The starting design is a 74-residue minibinder that lays two helices across the strands and loops of its target, a DUF3168 domain-containing protein.

Target sequence: MVEAKIIAALGPLVNDRVYPDTATADTPLPFITFQRAGGAPLVYVDGTLPDKANARMQINVWGKGRAEVSRVMAAVEEALCSAPAFGLPLGGPIDRSDELTGFKGAQQDFSIWYERS

Starting design: SNEEKEKKVKELKALRKEVIDLHDDSHDILQGIAEYFDEKGDKKAVRAVLRARDAVGNFLQDLIEEIQEEIEAQ

No experiment stands behind the structures or binding outcomes described here; all are predictions.

At the center of the interface, binder His27, Arg53 and Asp54 gather around target Trp113, with Asp54 hydrogen bonding to it and to target Ser111. On one side, binder Ala34, Glu35, Asp38 and Leu50 surround target Phe86. On the other, the first helix follows the target loop running from Tyr44 to Asp51, where binder Lys13 forms a salt bridge with Asp46.

The first candidate changes aspartate 28 and glutamate 35, both in the binder's first helix, to tryptophan. Asp28 forms a salt bridge with target Lys52, and Glu35 rests against target Phe86. With these mutations, affinity will probably decrease. Trp28 lies against Lys52, and Trp35 reaches target Ala83, Pro84 and Phe86, but the added surface may not repay the lost charge pair. The starting design stays.

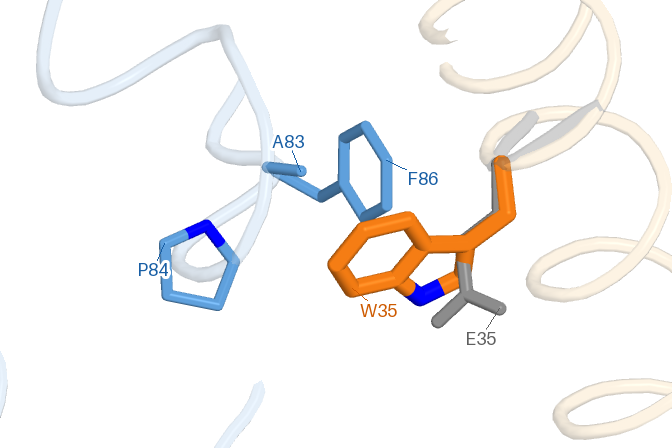
Glutamate 35 to tryptophan, with the old side chain gray, the new one orange, and target Ala83, Pro84 and Phe86 blue. These views use one predicted model apiece and draw its polar contacts as dashes; the description keeps to bonds found in a majority of the models.

Next come histidine 23 to leucine and, in the second helix, arginine 47 to methionine. His23 touches target Pro50 and Trp113, while Arg47 pairs with target Glu77 and meets Leu88 and Pro89. Engineered into the starting design, the mutations tighten predicted binding. Leu23 contacts target Pro50 and Lys52, and Met47 keeps Pro89. Nonpolar side chains plausibly suit these proline surfaces, though neither mutation can take sole credit. Both are carried forward.

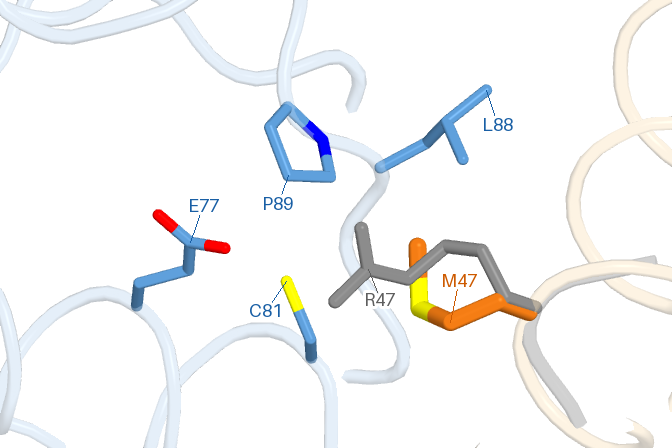
Arginine 47 to methionine, beside target Glu77, Cys81, Leu88 and Pro89.

Aspartate 38 to glutamate is paired with asparagine 58 to leucine. Asp38 contacts target Phe86, and Asn58, in the second helix, only grazes target Asn54 and Trp113. Once both are in the sequence, modelled affinity is higher. Glu38 adds a hydrogen bond to the backbone of target Ala83, and Leu58 settles against Asn54 and Trp113. Either the longer reach or the fuller nonpolar contact could contribute, and both mutations are kept.

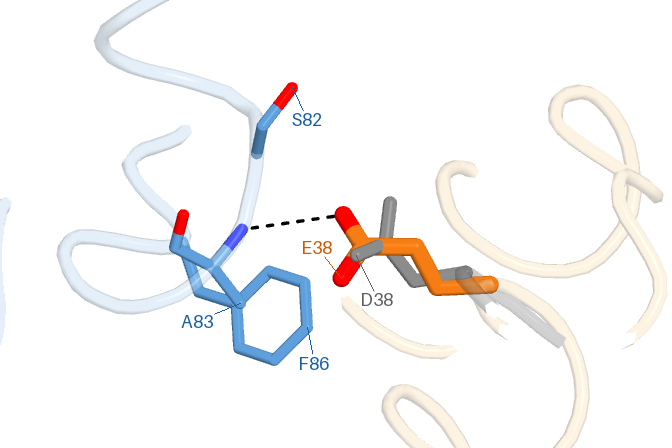
Aspartate 38 to glutamate, near target Ser82, Ala83 and Phe86.

The next candidate carries isoleucine 20 to alanine and glutamine 61 to isoleucine. Ile20 lies along target Thr48, Leu49 and Pro50, while Gln61 meets target Leu42 and Trp113. The predicted outcome is a gain in binding. Ala20 touches only Pro50, and Ile61 offers Leu42 and Trp113 a wholly nonpolar partner. Binder Arg16 gains contacts with target Tyr44 and the Asp46 backbone, perhaps because alanine lets the loop approach. This becomes the best design so far.

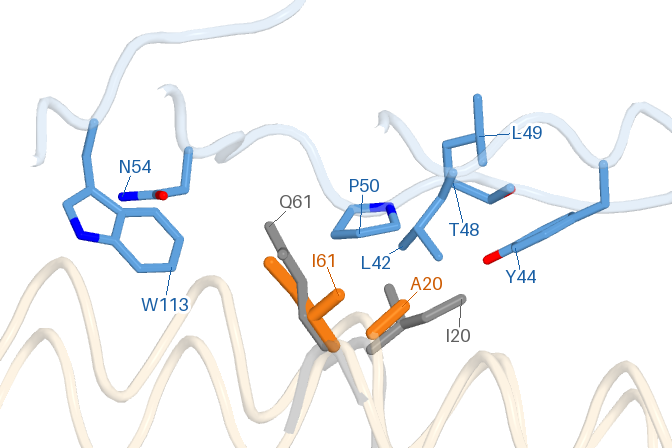
Glutamine 61 to isoleucine and isoleucine 20 to alanine, with target Leu42, Tyr44, Pro50 and Trp113.

Arginine 16 to leucine and aspartate 28 to serine both alter the first helix. Arg16 holds target Tyr44 and Asp46, and Asp28 pairs with target Lys52. In this event, affinity will probably fall steeply. Leu16 meets target Val45 instead, Ser28 hydrogen bonds to Lys52, and binder Lys13 lets go of Asp46. Losing both salt bridges to Asp46 is a likely cause, and neither mutation is kept.

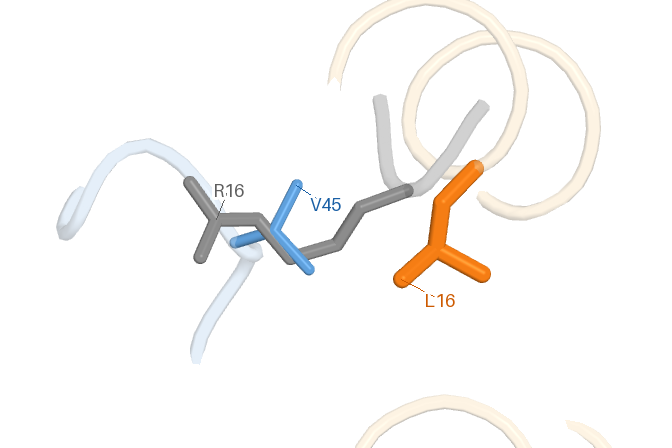
Arginine 16 to leucine near target Val45, with the old binder laid onto the new pose.

Another candidate combines aspartate 24 to arginine with glutamate 35 to tryptophan. Asp24 sits against target Pro50 and hydrogen bonds to the backbone of Asp51 and Lys52; Glu35 touches target Phe86. Built into the best design so far, the pair greatly loosens computed binding and is dropped. Arg24 touches Asp51 without those bonds, and binder Lys13 loses target Asp46. A disturbed loop seems to outweigh Trp35's wider contact around Phe86.

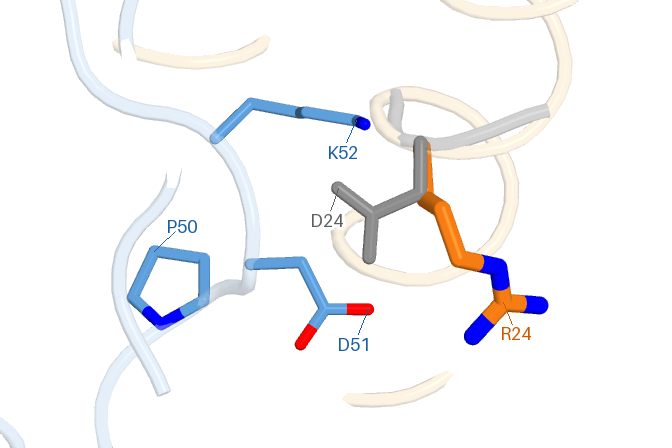
Aspartate 24 to arginine, facing target Pro50, Asp51 and Lys52.

Arginine 16 to phenylalanine comes with leucine 58 to isoleucine. Arg16 engages target Tyr44 and Asp46, and Leu58 covers target Asn54 and Trp113. With both in place, predicted affinity is much lower. Ile58 keeps the same partners, but Phe16 finds no lasting contact and binder Lys13 parts from Asp46. That points to the missing arginine, without isolating it. The candidate is set aside.

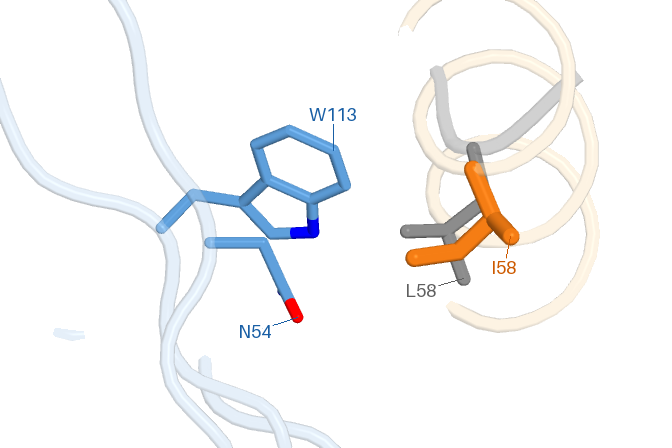
Leucine 58 to isoleucine, beside target Asn54 and Trp113.

Glutamate 35 to alanine and methionine 47 to leucine replace residues touching target Phe86 and Pro89, respectively. The expected outcome is no real change in binding. Ala35 still reaches Phe86, while Leu47 just brushes target Leu88 and Pro89. Neither the carboxylate nor methionine's closer fit appears essential, and the best design so far stands.

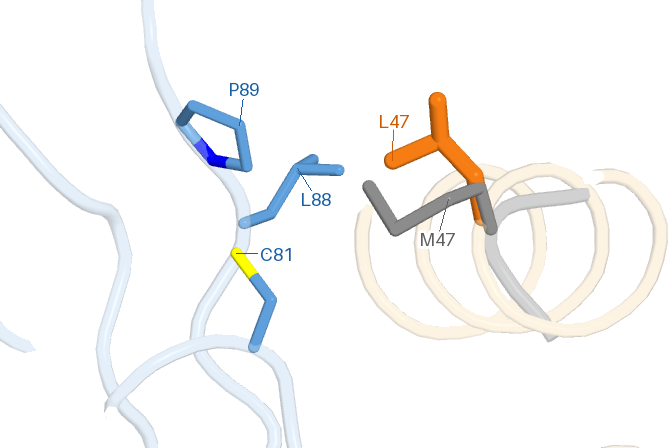
Methionine 47 to leucine, near target Cys81, Leu88 and Pro89.

Aspartate 24 to asparagine is tried with isoleucine 64 to valine. Asp24 bonds to the target backbone at Asp51 and Lys52, and Ile64, in the second helix, contacts target Leu42, Tyr44 and Pro50. Given these mutations, affinity will probably decrease. Asn24 loses the bond to Lys52, and Val64 retains only Tyr44. Each conservative swap may relax the hold on this loop, and neither is adopted.

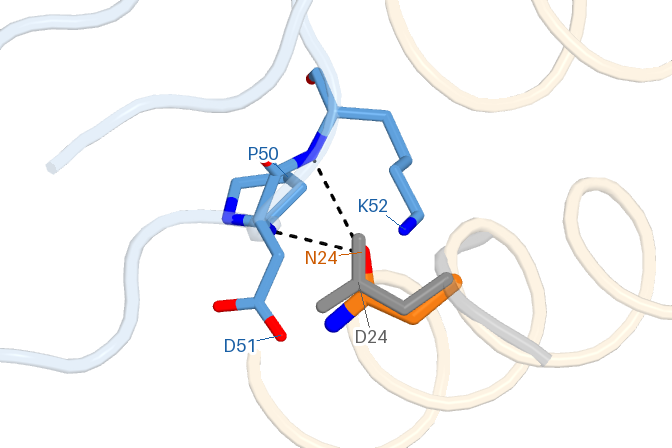
Aspartate 24 to asparagine, with target Pro50, Asp51 and Lys52.

The following candidate has aspartate 24 to leucine and arginine 53 to glutamate. Both original residues bond to target backbone, Asp24 at Asp51 and Lys52, and Arg53 at Phe86, while also leaning on Trp113. Together the mutations sharply loosen modelled binding and are discarded. Leu24 touches Lys52, but its side chain cannot hydrogen bond, and Glu53 hardly reaches Trp113. Binder Lys13 and Arg16 also shed contacts, suggesting that the damage spreads along the target loop.

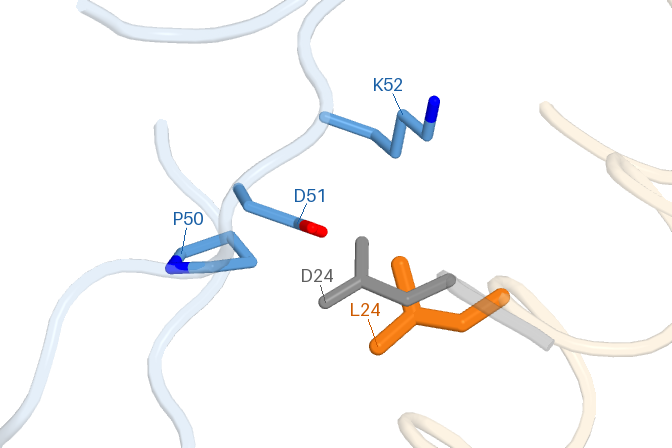
Aspartate 24 to leucine, beside target Pro50, Asp51 and Lys52.

Arginine 53 to serine accompanies leucine 58 to glutamine. Arg53 contacts target Phe86 and Trp113, and Leu58 contacts target Asn54 and Trp113. Once these are in the sequence, predicted affinity is essentially unchanged. Ser53 has no stable partner, whereas Gln58 hydrogen bonds to Asn54 and stays against Trp113. Either the arginine contributes little or the glutamine makes up for it. The pair is not carried forward.

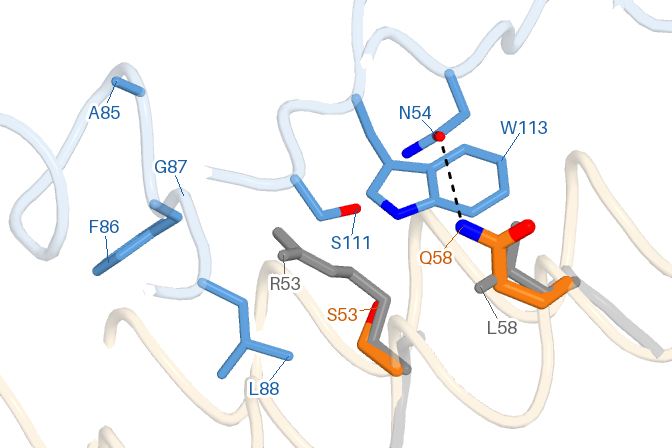
Leucine 58 to glutamine and arginine 53 to serine, with target Asn54, Phe86 and Trp113.

Glutamate 38 to alanine and lysine 43 to glutamine flank the turn between the binder's helices. Glu38 bonds to the backbone of target Ala83 and touches Phe86; Lys43 pairs with target Glu78. The computed outcome is binding much as before. Ala38 keeps Phe86, Gln43 skims target Cys81, and binder Met47 now meets Cys81 too. These peripheral polar links seem dispensable, and the best design so far is retained.

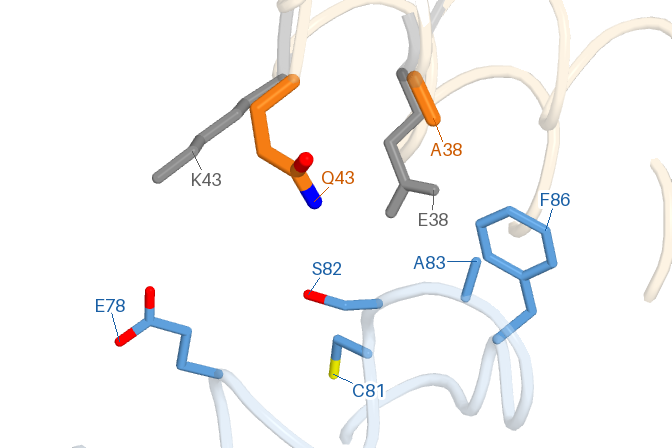
Glutamate 38 to alanine and lysine 43 to glutamine, near target Glu78, Cys81, Ala83 and Phe86.

Aspartate 24 to tyrosine is joined by arginine 51 to tryptophan. Asp24 engages the target from Pro50 to Lys52, and Arg51 lies on target Leu88. With this pair, affinity will probably drop a long way. Tyr24 keeps the backbone bonds and Trp51 keeps Leu88, so local contacts do not explain it. Binder Lys13 and Arg16 lose target Asp46 and Tyr44, respectively, hinting at a displaced loop. Neither mutation is kept.

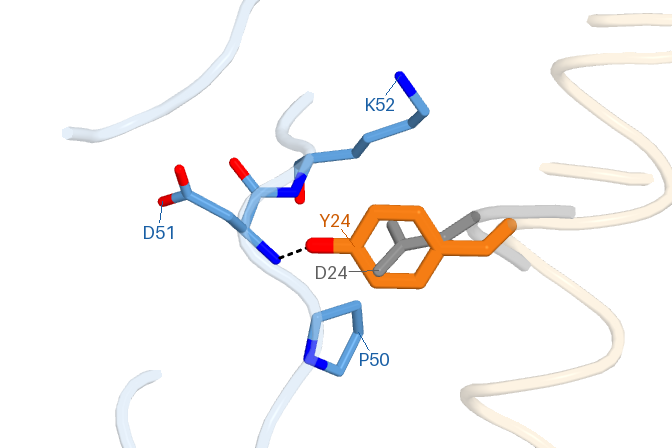
Aspartate 24 to tyrosine, facing target Pro50, Asp51 and Lys52.

Leucine 23 to tyrosine and arginine 51 to leucine change residues resting on target Lys52 and Leu88, respectively. Engineered into the best design so far, they loosen predicted binding and are left out. Tyr23 adds target Pro50, Trp113 and a bond to the Lys52 backbone, and Leu51 keeps Leu88. However, binder Leu58 loses target Asn54 and binder Ile64 loses Pro50, so the ring may crowd its neighbors.

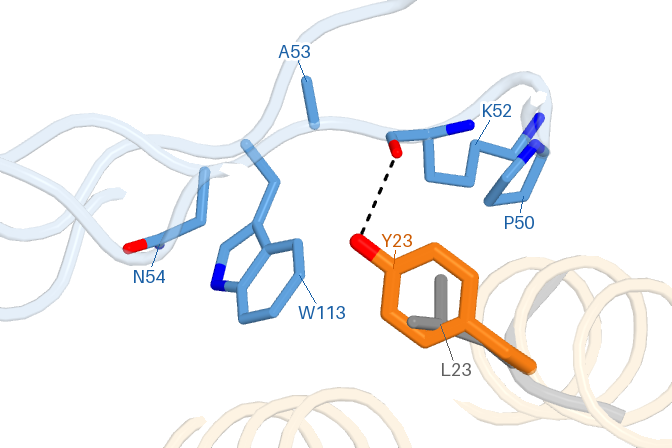
Leucine 23 to tyrosine, among target Pro50, Lys52, Asn54 and Trp113.

Methionine 47 to leucine returns, now with glycine 57 to tyrosine. Met47 contacts target Pro89, and Gly57 scarcely meets target Trp113. Once both are present, expected affinity is far lower. Tyr57 takes over target Asn54 and Trp113 from binder Leu58, while Leu47 grazes target Leu88. Since Leu47 is tolerated in an earlier candidate, bulk at position 57 is the likelier cause. The candidate is dropped.

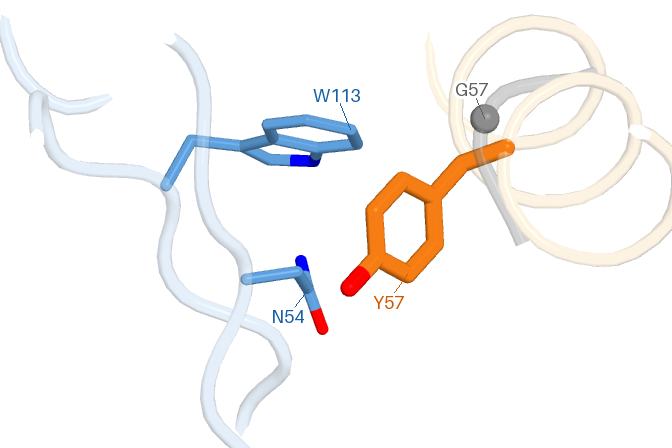
Glycine 57 to tyrosine, beside target Asn54 and Trp113.

Glutamine 31 to valine is combined with aspartate 54 to glutamate. Gln31 touches target Phe86, while Asp54 lies against target Leu88 and Trp113 and bonds to Ser111 and Trp113. The modelled outcome is no appreciable change in binding. Val31 still meets Phe86 and Glu54 preserves the hydrogen bonds, suggesting that either acid can serve here. The best design so far stays as it is.

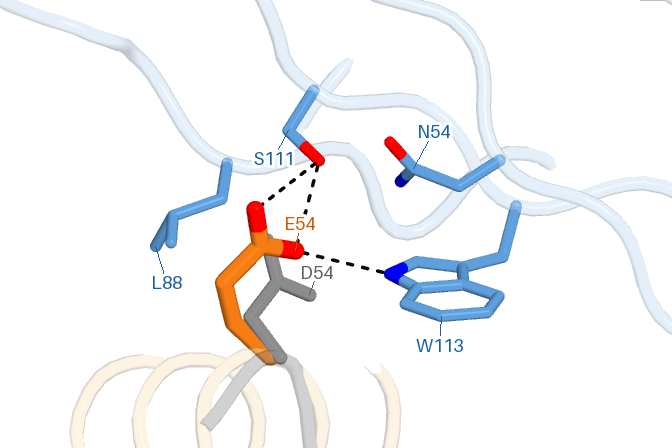
Aspartate 54 to glutamate, with target Asn54, Leu88, Ser111 and Trp113.

Lysine 43 to glutamate and arginine 53 to proline both fall in the second helix. Lys43 pairs with target Glu78, and Arg53 engages target Phe86 and Trp113. In this event, affinity will probably decrease greatly. No reliable pose emerges, so the new contacts are unknown. Proline may break the helix, and glutamate may repel Glu78, problems that serine and glutamine would avoid. Neither mutation is adopted.

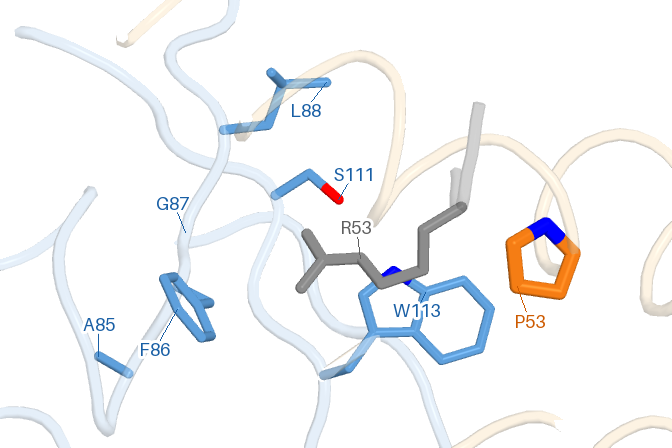
Arginine 53 to proline near target Phe86 and Trp113, with the variant laid onto the earlier design's pose.

Leucine 58 to phenylalanine is paired with isoleucine 64 to lysine. Leu58 meets target Asn54 and Trp113, and Ile64 sits among target Leu42, Tyr44 and Pro50. Introduced together, the mutations severely loosen predicted binding and are not kept. Phe58 holds the same partners, but Lys64 turns to target Leu49 and the backbone of Pro50 and Lys52, while binder Lys13 and Arg16 lose loop contacts. A charge in this nonpolar cluster plausibly rearranges the loop.

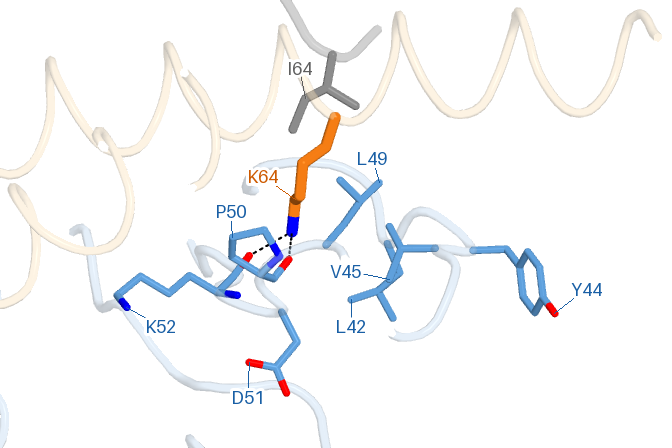
Isoleucine 64 to lysine, among target Leu42, Tyr44, Leu49, Pro50 and Lys52.

The best design overall is the fourth candidate, which differs from the start by Ala20, Leu23, Glu38, Met47, Leu58 and Ile61. It is predicted to bind far better than the starting design, with a confidently modelled interface.

Final design: SNEEKEKKVKELKALRKEVADLLDDSHDILQGIAEYFEEKGDKKAVMAVLRARDAVGLFLIDLIEEIQEEIEAQ

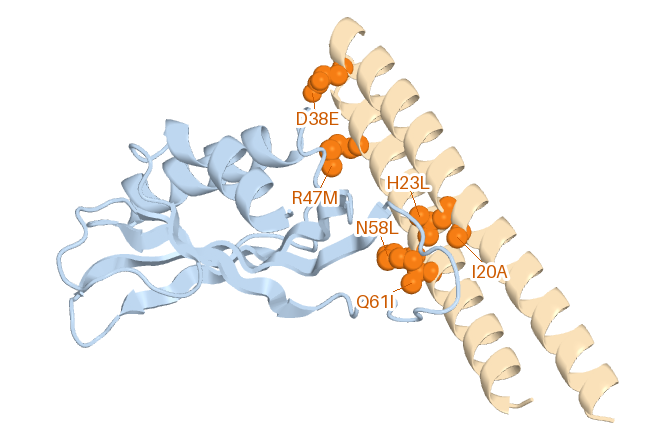
The final complex, with the target pale blue, the binder pale orange and the side chains that differ from the start as orange spheres.

The predictions favor a binder that covers the target's Leu42, Pro50 and Trp113 with moderately sized nonpolar side chains: Leu58, Ile61 and Ile64, with Leu23 alongside and small residues at 20 and 57. They also favor a polar hold on the target loop, with binder Lys13 and Arg16 at target Asp46, and binder Asp24 at the backbone of target Asp51 and Lys52. Either acid at binder position 54 can bond to target Ser111 and Trp113. Because mutations come in pairs, each of these preferences is an inference.

Binder positions 31, 35, 38, 43, 47 and 53 accept some substitutions with little predicted change, and 58 accepts glutamine alongside Ser53. The predictions argue against replacing binder Arg16, Asp24 or Asp28, placing large aromatic rings at 23 or 57, shortening or charging Ile64, and combining proline at 53 with an acid at 43. Above all, they favor designs that keep the hold on the target loop over those that trade it for new contacts elsewhere.